# Substitutions in a nanobody against an Hpt domain

The target was an Hpt domain-containing protein from Spirochaetales.

Target sequence: MEKHTLNIENGLEMMGGDSELYCELIEEFLNTGDINIEELTNLAKTNNYEKAASKVHRIKGSSAAIGGERLQEICAQAEAIFRRKTDGDPIILLPEIDKRYKEFVAELKKALEKLK

Starting nanobody, numbered sequentially like the target: QVQLQESGGGLVQAGGSLRLSCAASGTGFKILGMGWYRQAPGKERELVASIYGSGRTKYADSVKGRFTISRDNAKNTVYLQMNSLKPEDTAVYYCAVTVVFDDEDWRLISYWGQGTQVTVSS

The predicted pose of the binder on its target:
Amino acid sequence: MEKHTLNIENGLEMMGGDSELYCELIEEFLNTGDINIEELTNLAKTNNYEKAASKVHRIKGSSAAIGGERLQEICAQAEAIFRRKTDGDPIILLPEIDKRYKEFVAELKKALEKLK
Amino acid sequence: QVQLQESGGGLVQAGGSLRLSCAASGTGFKILGMGWYRQAPGKERELVASIYGSGRTKYADSVKGRFTISRDNAKNTVYLQMNSLKPEDTAVYYCAVTVVFDDEDWRLISYWGQGTQVTVSS
């Protein structure tokens, strides 16, 4: 099962085919600002896992809503670790989250140009 | 939860005007789009006009130049000014609002009004 950086077809389908609404959703995501990897790292190092989990959950939800499958996937993994549903060190995942986030943002900007 | 309050329908003579409004109330959401659909007897529901968070608008060809959609962001209220009404505009008009909830779950939900009758007599 392949995961896309941005699955436009699925994102549009979730919006009932309304490309204007999909563009609004993309713009809302882009306007919420950057992921703060330093903040997540600090929360993990100080055992503030509940707050870290909440932050990655929001990224997971917003990426899922738009069609950001790869970002959704890594955020779900990190969330499970922060909530202690799965063993692991969540700090190891943070560089990959940052990378996938940046790739997702680049694809979102391309999609806006195409769909306008 | 989002609650919709529709108003403004009624009976009007051809050539007249009506203004519909739809207010979305509740907390924890951001409106991505608002608009109206209409359904005449024996016909399928069709888009009339939409306005999006950016201010972009979309109109059915049959109403361009006659209808104007606008939004008061402070009140989360959308308005449809319907001028130069024709008997063909007779329908039940439904407000539709699509929101994203500004909570940790990031939920997308569309809400529909109960419908408002607009009748245009010749």

All structures and outcomes here are computed predictions, untested by experiment.

## Mutant 1

The binder substitutions were L to S at position 32 (CDR1) and Y to F at position 52 (CDR2). L32 had packed against target L25, while Y52 hydrogen-bonded to target D18 and lay against E20, L21 and E24. The predicted effect was strongly affinity-reducing. No reliable pose emerged, perhaps because a hydrophobic contact and a hydrogen-bonding hydroxyl were removed together.

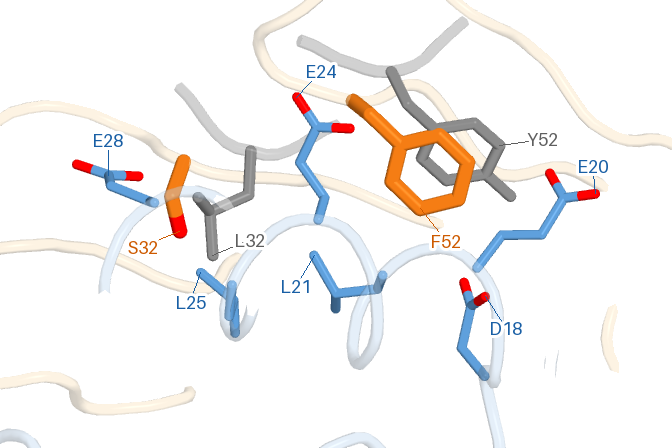
Binder Y to F at 52 and L to S at 32, with old side chains gray, new ones orange, and target D18, E24, L25 and neighbors blue. These views use one predicted model apiece and draw its polar contacts as dashes; the discussion ignores those that don't recur across predictions.

## Mutant 2

This mutant combined G to S at position 53, R to S at 56 and D to G at 103 (CDR3). The backbones of G53 and D103 had hydrogen-bonded to target E24 and R58, respectively; R56 grazed target E20 and K116. In short, much better binding was predicted, and all three were carried forward.

S53 hydrogen-bonded to target E24, S56 grazed it, and G103 only brushed target R58. Binder E104 lost its bond to target S54, and binder D102 came near the like-charged target E28. The serine bond may have helped, but the contacts did not readily explain so large a gain.

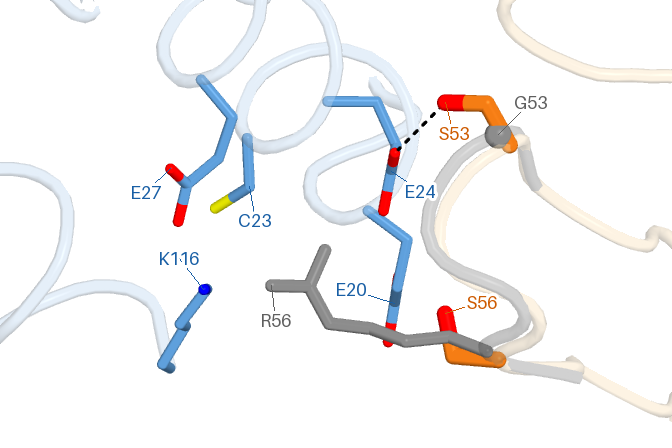
Binder R to S at 56 and G to S at 53, near target E20, E24 and K116.

## Mutant 3

Next came Y to L at position 52, S to T at 56 and D to N at 102. Y52 had bonded to target D18, S56 grazed target E24, and D102 formed a salt bridge with target R58. Predicted binding was far down against the running best. The pose was uncertain, plausibly reflecting loss of the aromatic ring, its hydroxyl or the salt bridge.

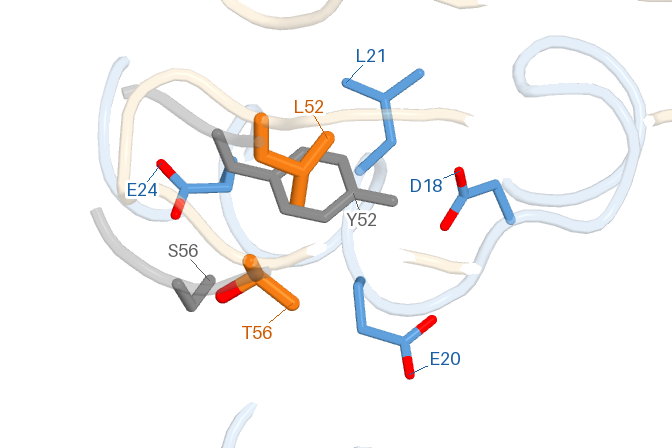
Binder Y to L at 52 and S to T at 56, beside target D18, E20, L21 and E24.

## Mutant 4

The binder received L to H at position 32, Y to S at 52 and D to N at 105. On the target, L32 had touched L25 and E28, Y52 had covered D18, E20, L21 and E24, and D105 had hydrogen-bonded to H57. With these included, it was expected to fall far short of the running best. No dependable pose was found. Serine retained a hydroxyl but probably lacked tyrosine's reach.

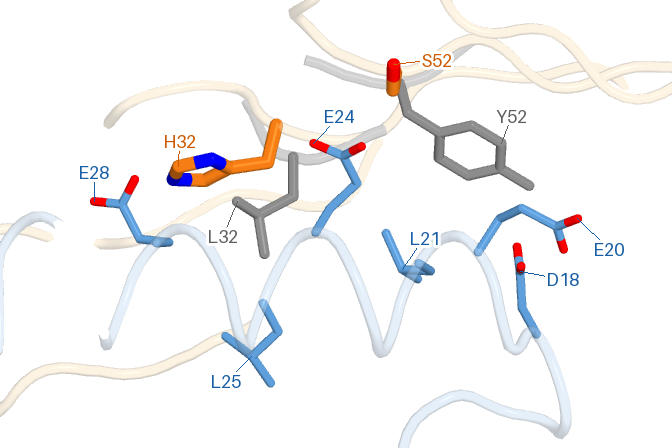
Binder Y to S at 52 and L to H at 32, overlaid on the earlier pose near target D18, E24, L25 and E28.

## Mutant 5

Three substitutions introduced phenylalanine: Y to F at position 52, W to F at 106 and L to F at 108. Y52 had bonded to target D18, W106 packed against target L25, R58, G61, S62 and A65, and L108 against target M15 and L25. The computed verdict was a large loss. Placement was unreliable, suggesting that an aromatic ring alone did not suffice at one or more positions.

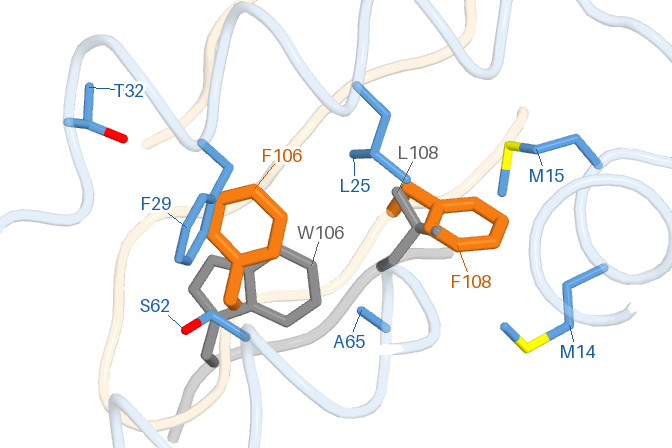
Binder W to F at 106 and L to F at 108, near target M15, L25, F29 and S62.

## Mutant 6

Here the changes were S to Y at position 53, S to L at 54 and L to D at 108. Both serines had hydrogen-bonded to target E24, and L108 rested on target M15 and L25. With these substitutions, predicted affinity fell sharply. No convincing pose remained; bulky residues may have crowded the glutamate, while aspartate brought charge to a hydrophobic patch.

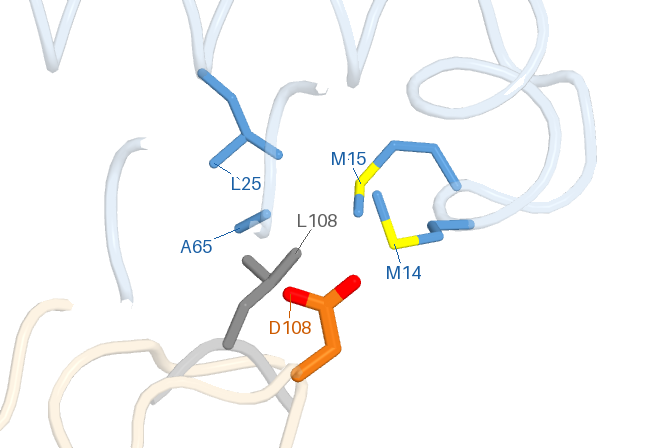
Binder L to D at 108, facing target M14, M15, L25 and A65.

## Mutant 7

This mutant carried Y to I at position 52, S to E at 54 and D to G at 105. The old residues had hydrogen-bonded to target D18, E24 and H57, respectively. The set was predicted to be strongly affinity-reducing. Its pose was unresolved. Besides the loss of tyrosine, repulsion between the new glutamate and target E24 was a possible cause.

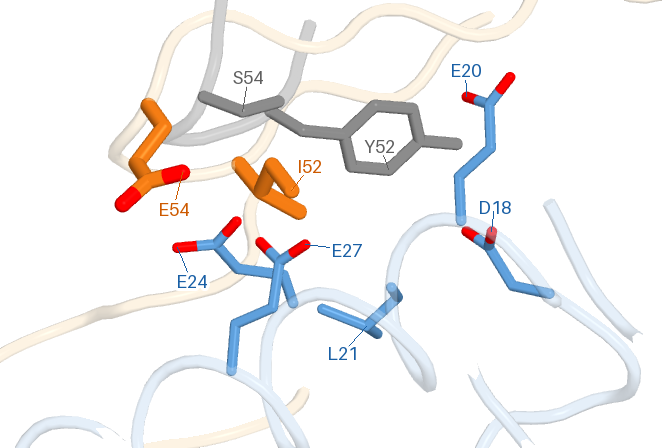
Binder Y to I at 52 and S to E at 54, near target D18, E20 and E24.

## Mutant 8

The substitutions were G to M at position 33 and W to H at 106. G33 had grazed target L21, while W106 lay between target L25 and the helix bearing S62. The prediction, briefly, was little change in binding, and neither was kept.

M33 still only grazed L21. H106 packed against target L25, E28 and F29 and hydrogen-bonded to target T32 and S62. Binder K58 gained a salt bridge to target D18, while binder D102 lost its bridge to target R58. New polar contacts may have offset the smaller ring.

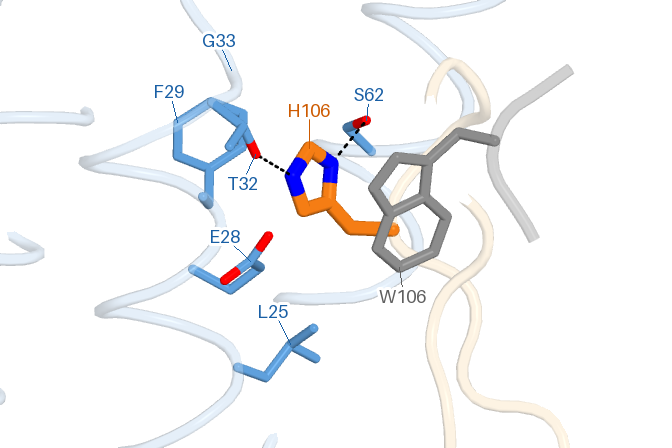
Binder W to H at 106, with the old binder overlaid on the new pose near target F29, T32 and S62.

## Mutant 9

Three charged residues changed: K to E at position 30, K to F at 58 and D to T at 102. They had formed salt bridges with target E28, E20 and R58, respectively. Modelled binding dropped far below the running best. No trustworthy pose resulted, probably because complementary charges were removed and E30 would face another glutamate.

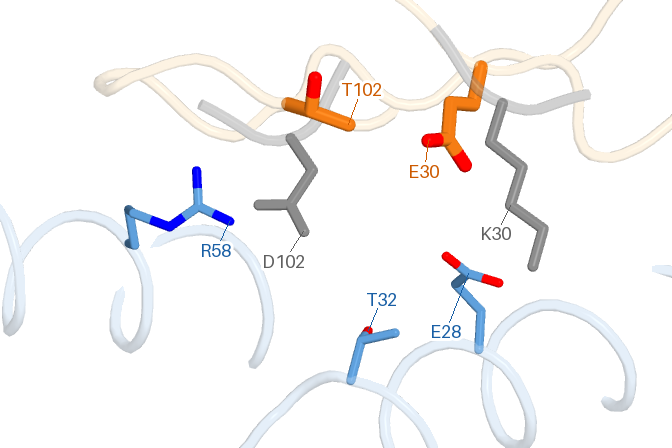
Binder D to T at 102 and K to E at 30, near target E28, T32 and R58.

## Mutant 10

Y to W at position 52 accompanied G to A at 103. Y52 had bonded to target D18 and packed on its neighbors; G103 brushed target R58. Carrying both, the binder was predicted to underperform the running best by a wide margin. It could not be placed reliably. Tryptophan, larger and lacking the hydroxyl, seemed the likelier cause.

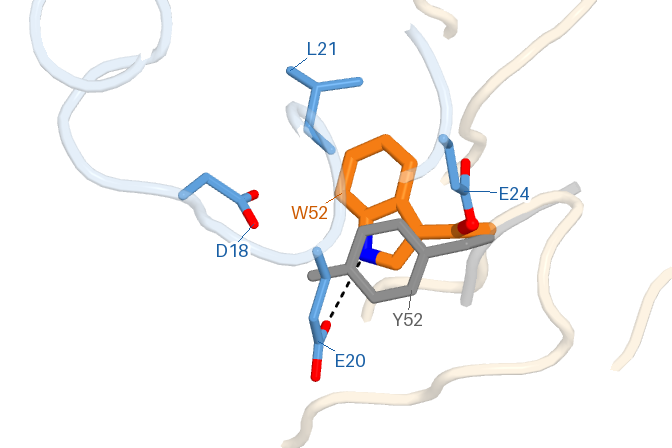
Binder Y to W at 52, beside target D18, E20, L21 and E24.

## Mutant 11

The binder received D to E at position 105 and L to V at 108. D105 had hydrogen-bonded to target H57, and L108 packed on target M15 and L25. The predicted verdict was a gain, and this mutant became the running best.

E105 only grazed H57, while V108 kept both hydrophobic contacts. Binder V100 and W106 gained packing on target E28 and F29, respectively, and the backbone of binder G103 bonded to target R58. CDR3 may have settled more closely, though neither substitution could be credited alone.

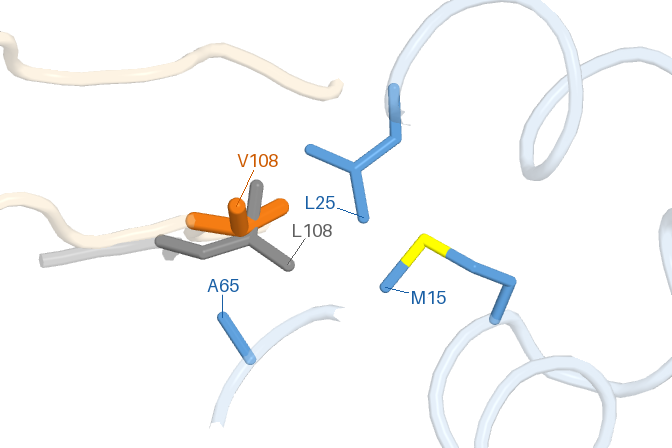
Binder L to V at 108, near target M15, L25 and A65.

## Mutant 12

This mutant paired W to F at position 106 with V to F at 108. W106 had packed against target L25, E28, F29, R58, S62, A65 and I66, and V108 against target M15 and L25. With this pair, affinity was expected to fall.

F106 reached target T32 but lost R58 and A65, while F108 added target M14 and A65. The extra bulk at 108 apparently did not make up for the smaller ring at 106. Since a pose survived, the similar mutant 5 had more probably lost its pose through Y52.

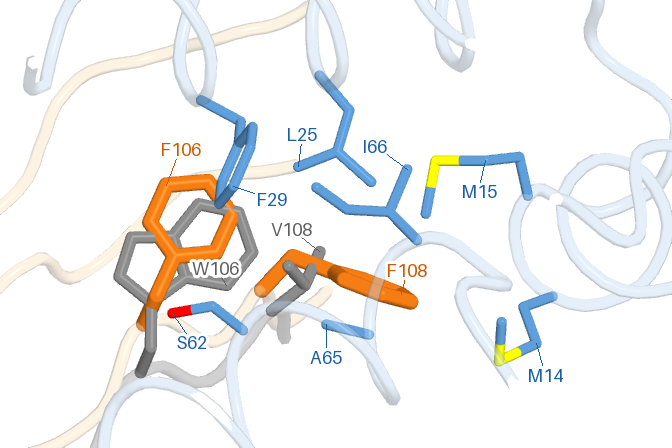
Binder W to F at 106 and V to F at 108, among target M15, L25, F29, A65 and I66.

## Mutant 13

The changes were G to I at position 103 and E to S at 104. The G103 backbone had bonded to target R58, and E104 to target S54. The pair was computed to be affinity-reducing.

I103 kept the backbone bond, but S104 left target S54 and only brushed target R58. Binder L32, V100 and W106 also lost some packing. Serine was probably too short, and isoleucine may have constrained the loop.

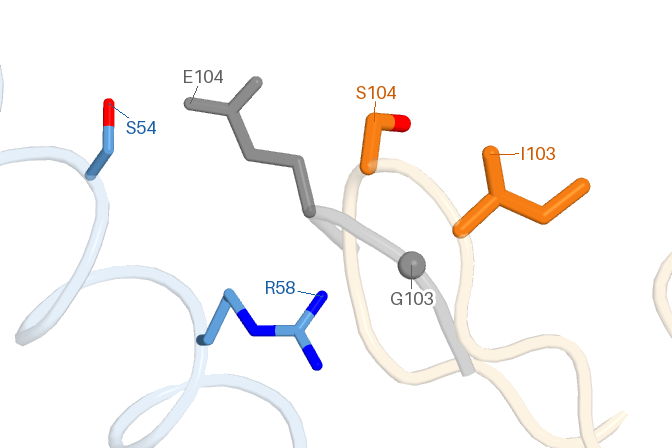
Binder E to S at 104 and G to I at 103, near target S54 and R58.

## Mutant 14

This mutant combined L to I at position 32, S to V at 53 and V to L at 108. On the target, L32 had touched E24, L25 and E28, S53 had bonded to E24, and V108 had packed on M15 and L25. In brief, worse binding was predicted.

I32 traded target L25 for L21, V53 lost the hydrogen bond, and L108 kept valine's partners. Binder W106 lost target F29 and I66. These losses seemingly outweighed a regained salt bridge from binder K58 to target E20.

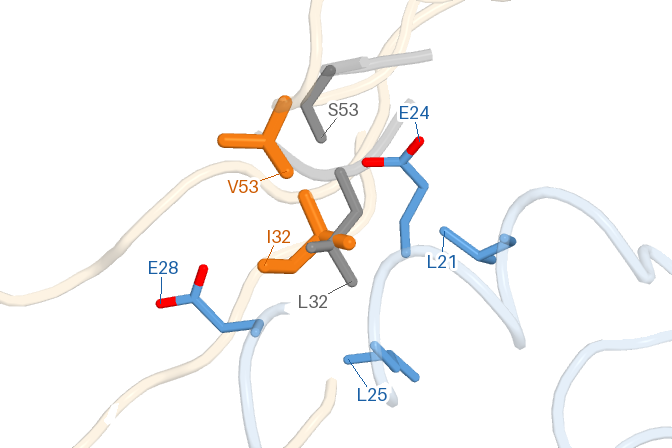
Binder L to I at 32 and S to V at 53, near target L21, E24, L25 and E28.

## Mutant 15

L to P at position 32 came with D to N at 102. L32 had packed on target E24, L25 and E28, and D102 had paired with target R58. Predicted binding was far down relative to the running best.

The pose shifted: P32 met target M15, N102 only grazed target T32 and R58, and binder W106 left target L25. Proline may have distorted CDR1, while neutral asparagine could not preserve the salt bridge.

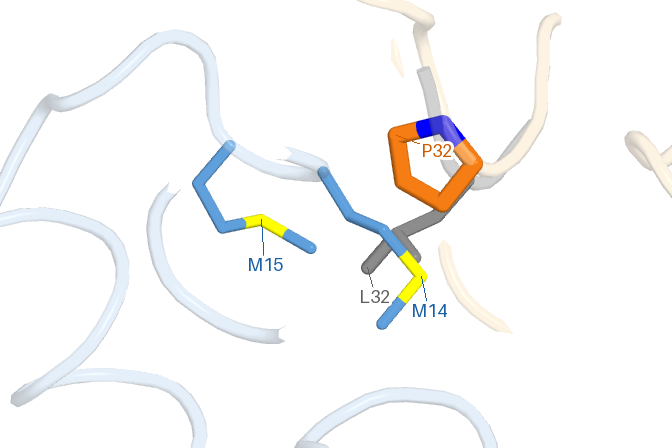
Binder L to P at 32, with the old binder overlaid on the new pose near target M14 and M15.

## Mutant 16

The substitutions were G to A at position 33 and S to R at 56. G33 had grazed target L21, and S56 hydrogen-bonded to target E20. With both included, the binder was expected to track the running best closely, and neither was kept.

A33 still only grazed L21, R56 formed a salt bridge with E20, and binder L32 added packing on L21. Exchanging one polar contact for another probably brought little benefit.

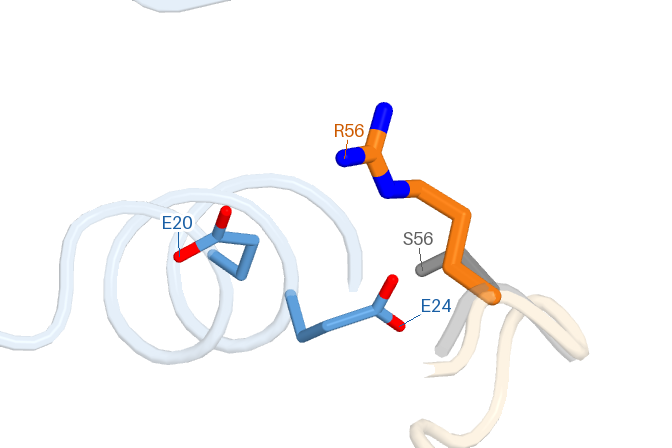
Binder S to R at 56, beside target E20 and E24.

## The final design and the target's preferences

Mutant 11 was the best overall, predicted to bind far better than the start, with moderate confidence in its interface. It carried G to S at position 53, R to S at 56, D to G at 103, D to E at 105 and L to V at 108.

Final sequence: QVQLQESGGGLVQAGGSLRLSCAASGTGFKILGMGWYRQAPGKERELVASIYSSGSTKYADSVKGRFTISRDNAKNTVYLQMNSLKPEDTAVYYCAVTVVFDGEEWRVISYWGQGTQVTVSS

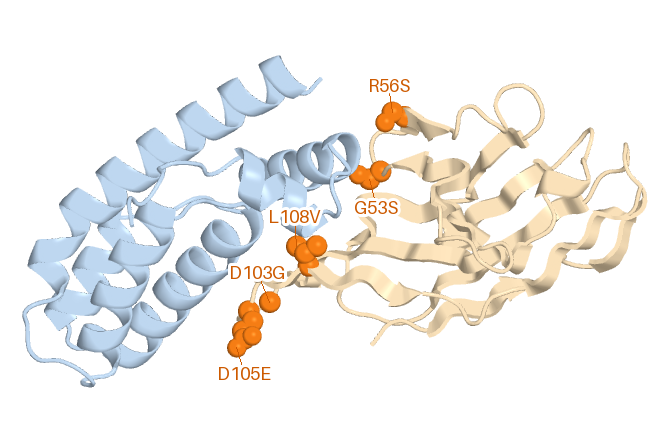
The final complex, with the target pale blue, the binder pale orange and side chains differing from the start as orange spheres.

The predictions favored tyrosine at binder position 52, bonding to target D18 and covering E20, L21 and E24. Every mutant replacing it lacked a reliable pose, although each carried other substitutions. Small hydroxyl side chains at binder 53 and 54 suited target E24, while 33 and 56 appeared tolerant.

Around target L25, the favored binder residues were leucine at 32, valine at 108 and tryptophan at 106, with histidine a possible alternative there. Binder K30 and D102 complemented target E28 and R58, and flexible G103 beside E104 suited target R58 and S54. The predictions argued against combinations that removed these salt bridges, put bulk or negative charge against target E24, or placed polar residues at binder 32 or 108.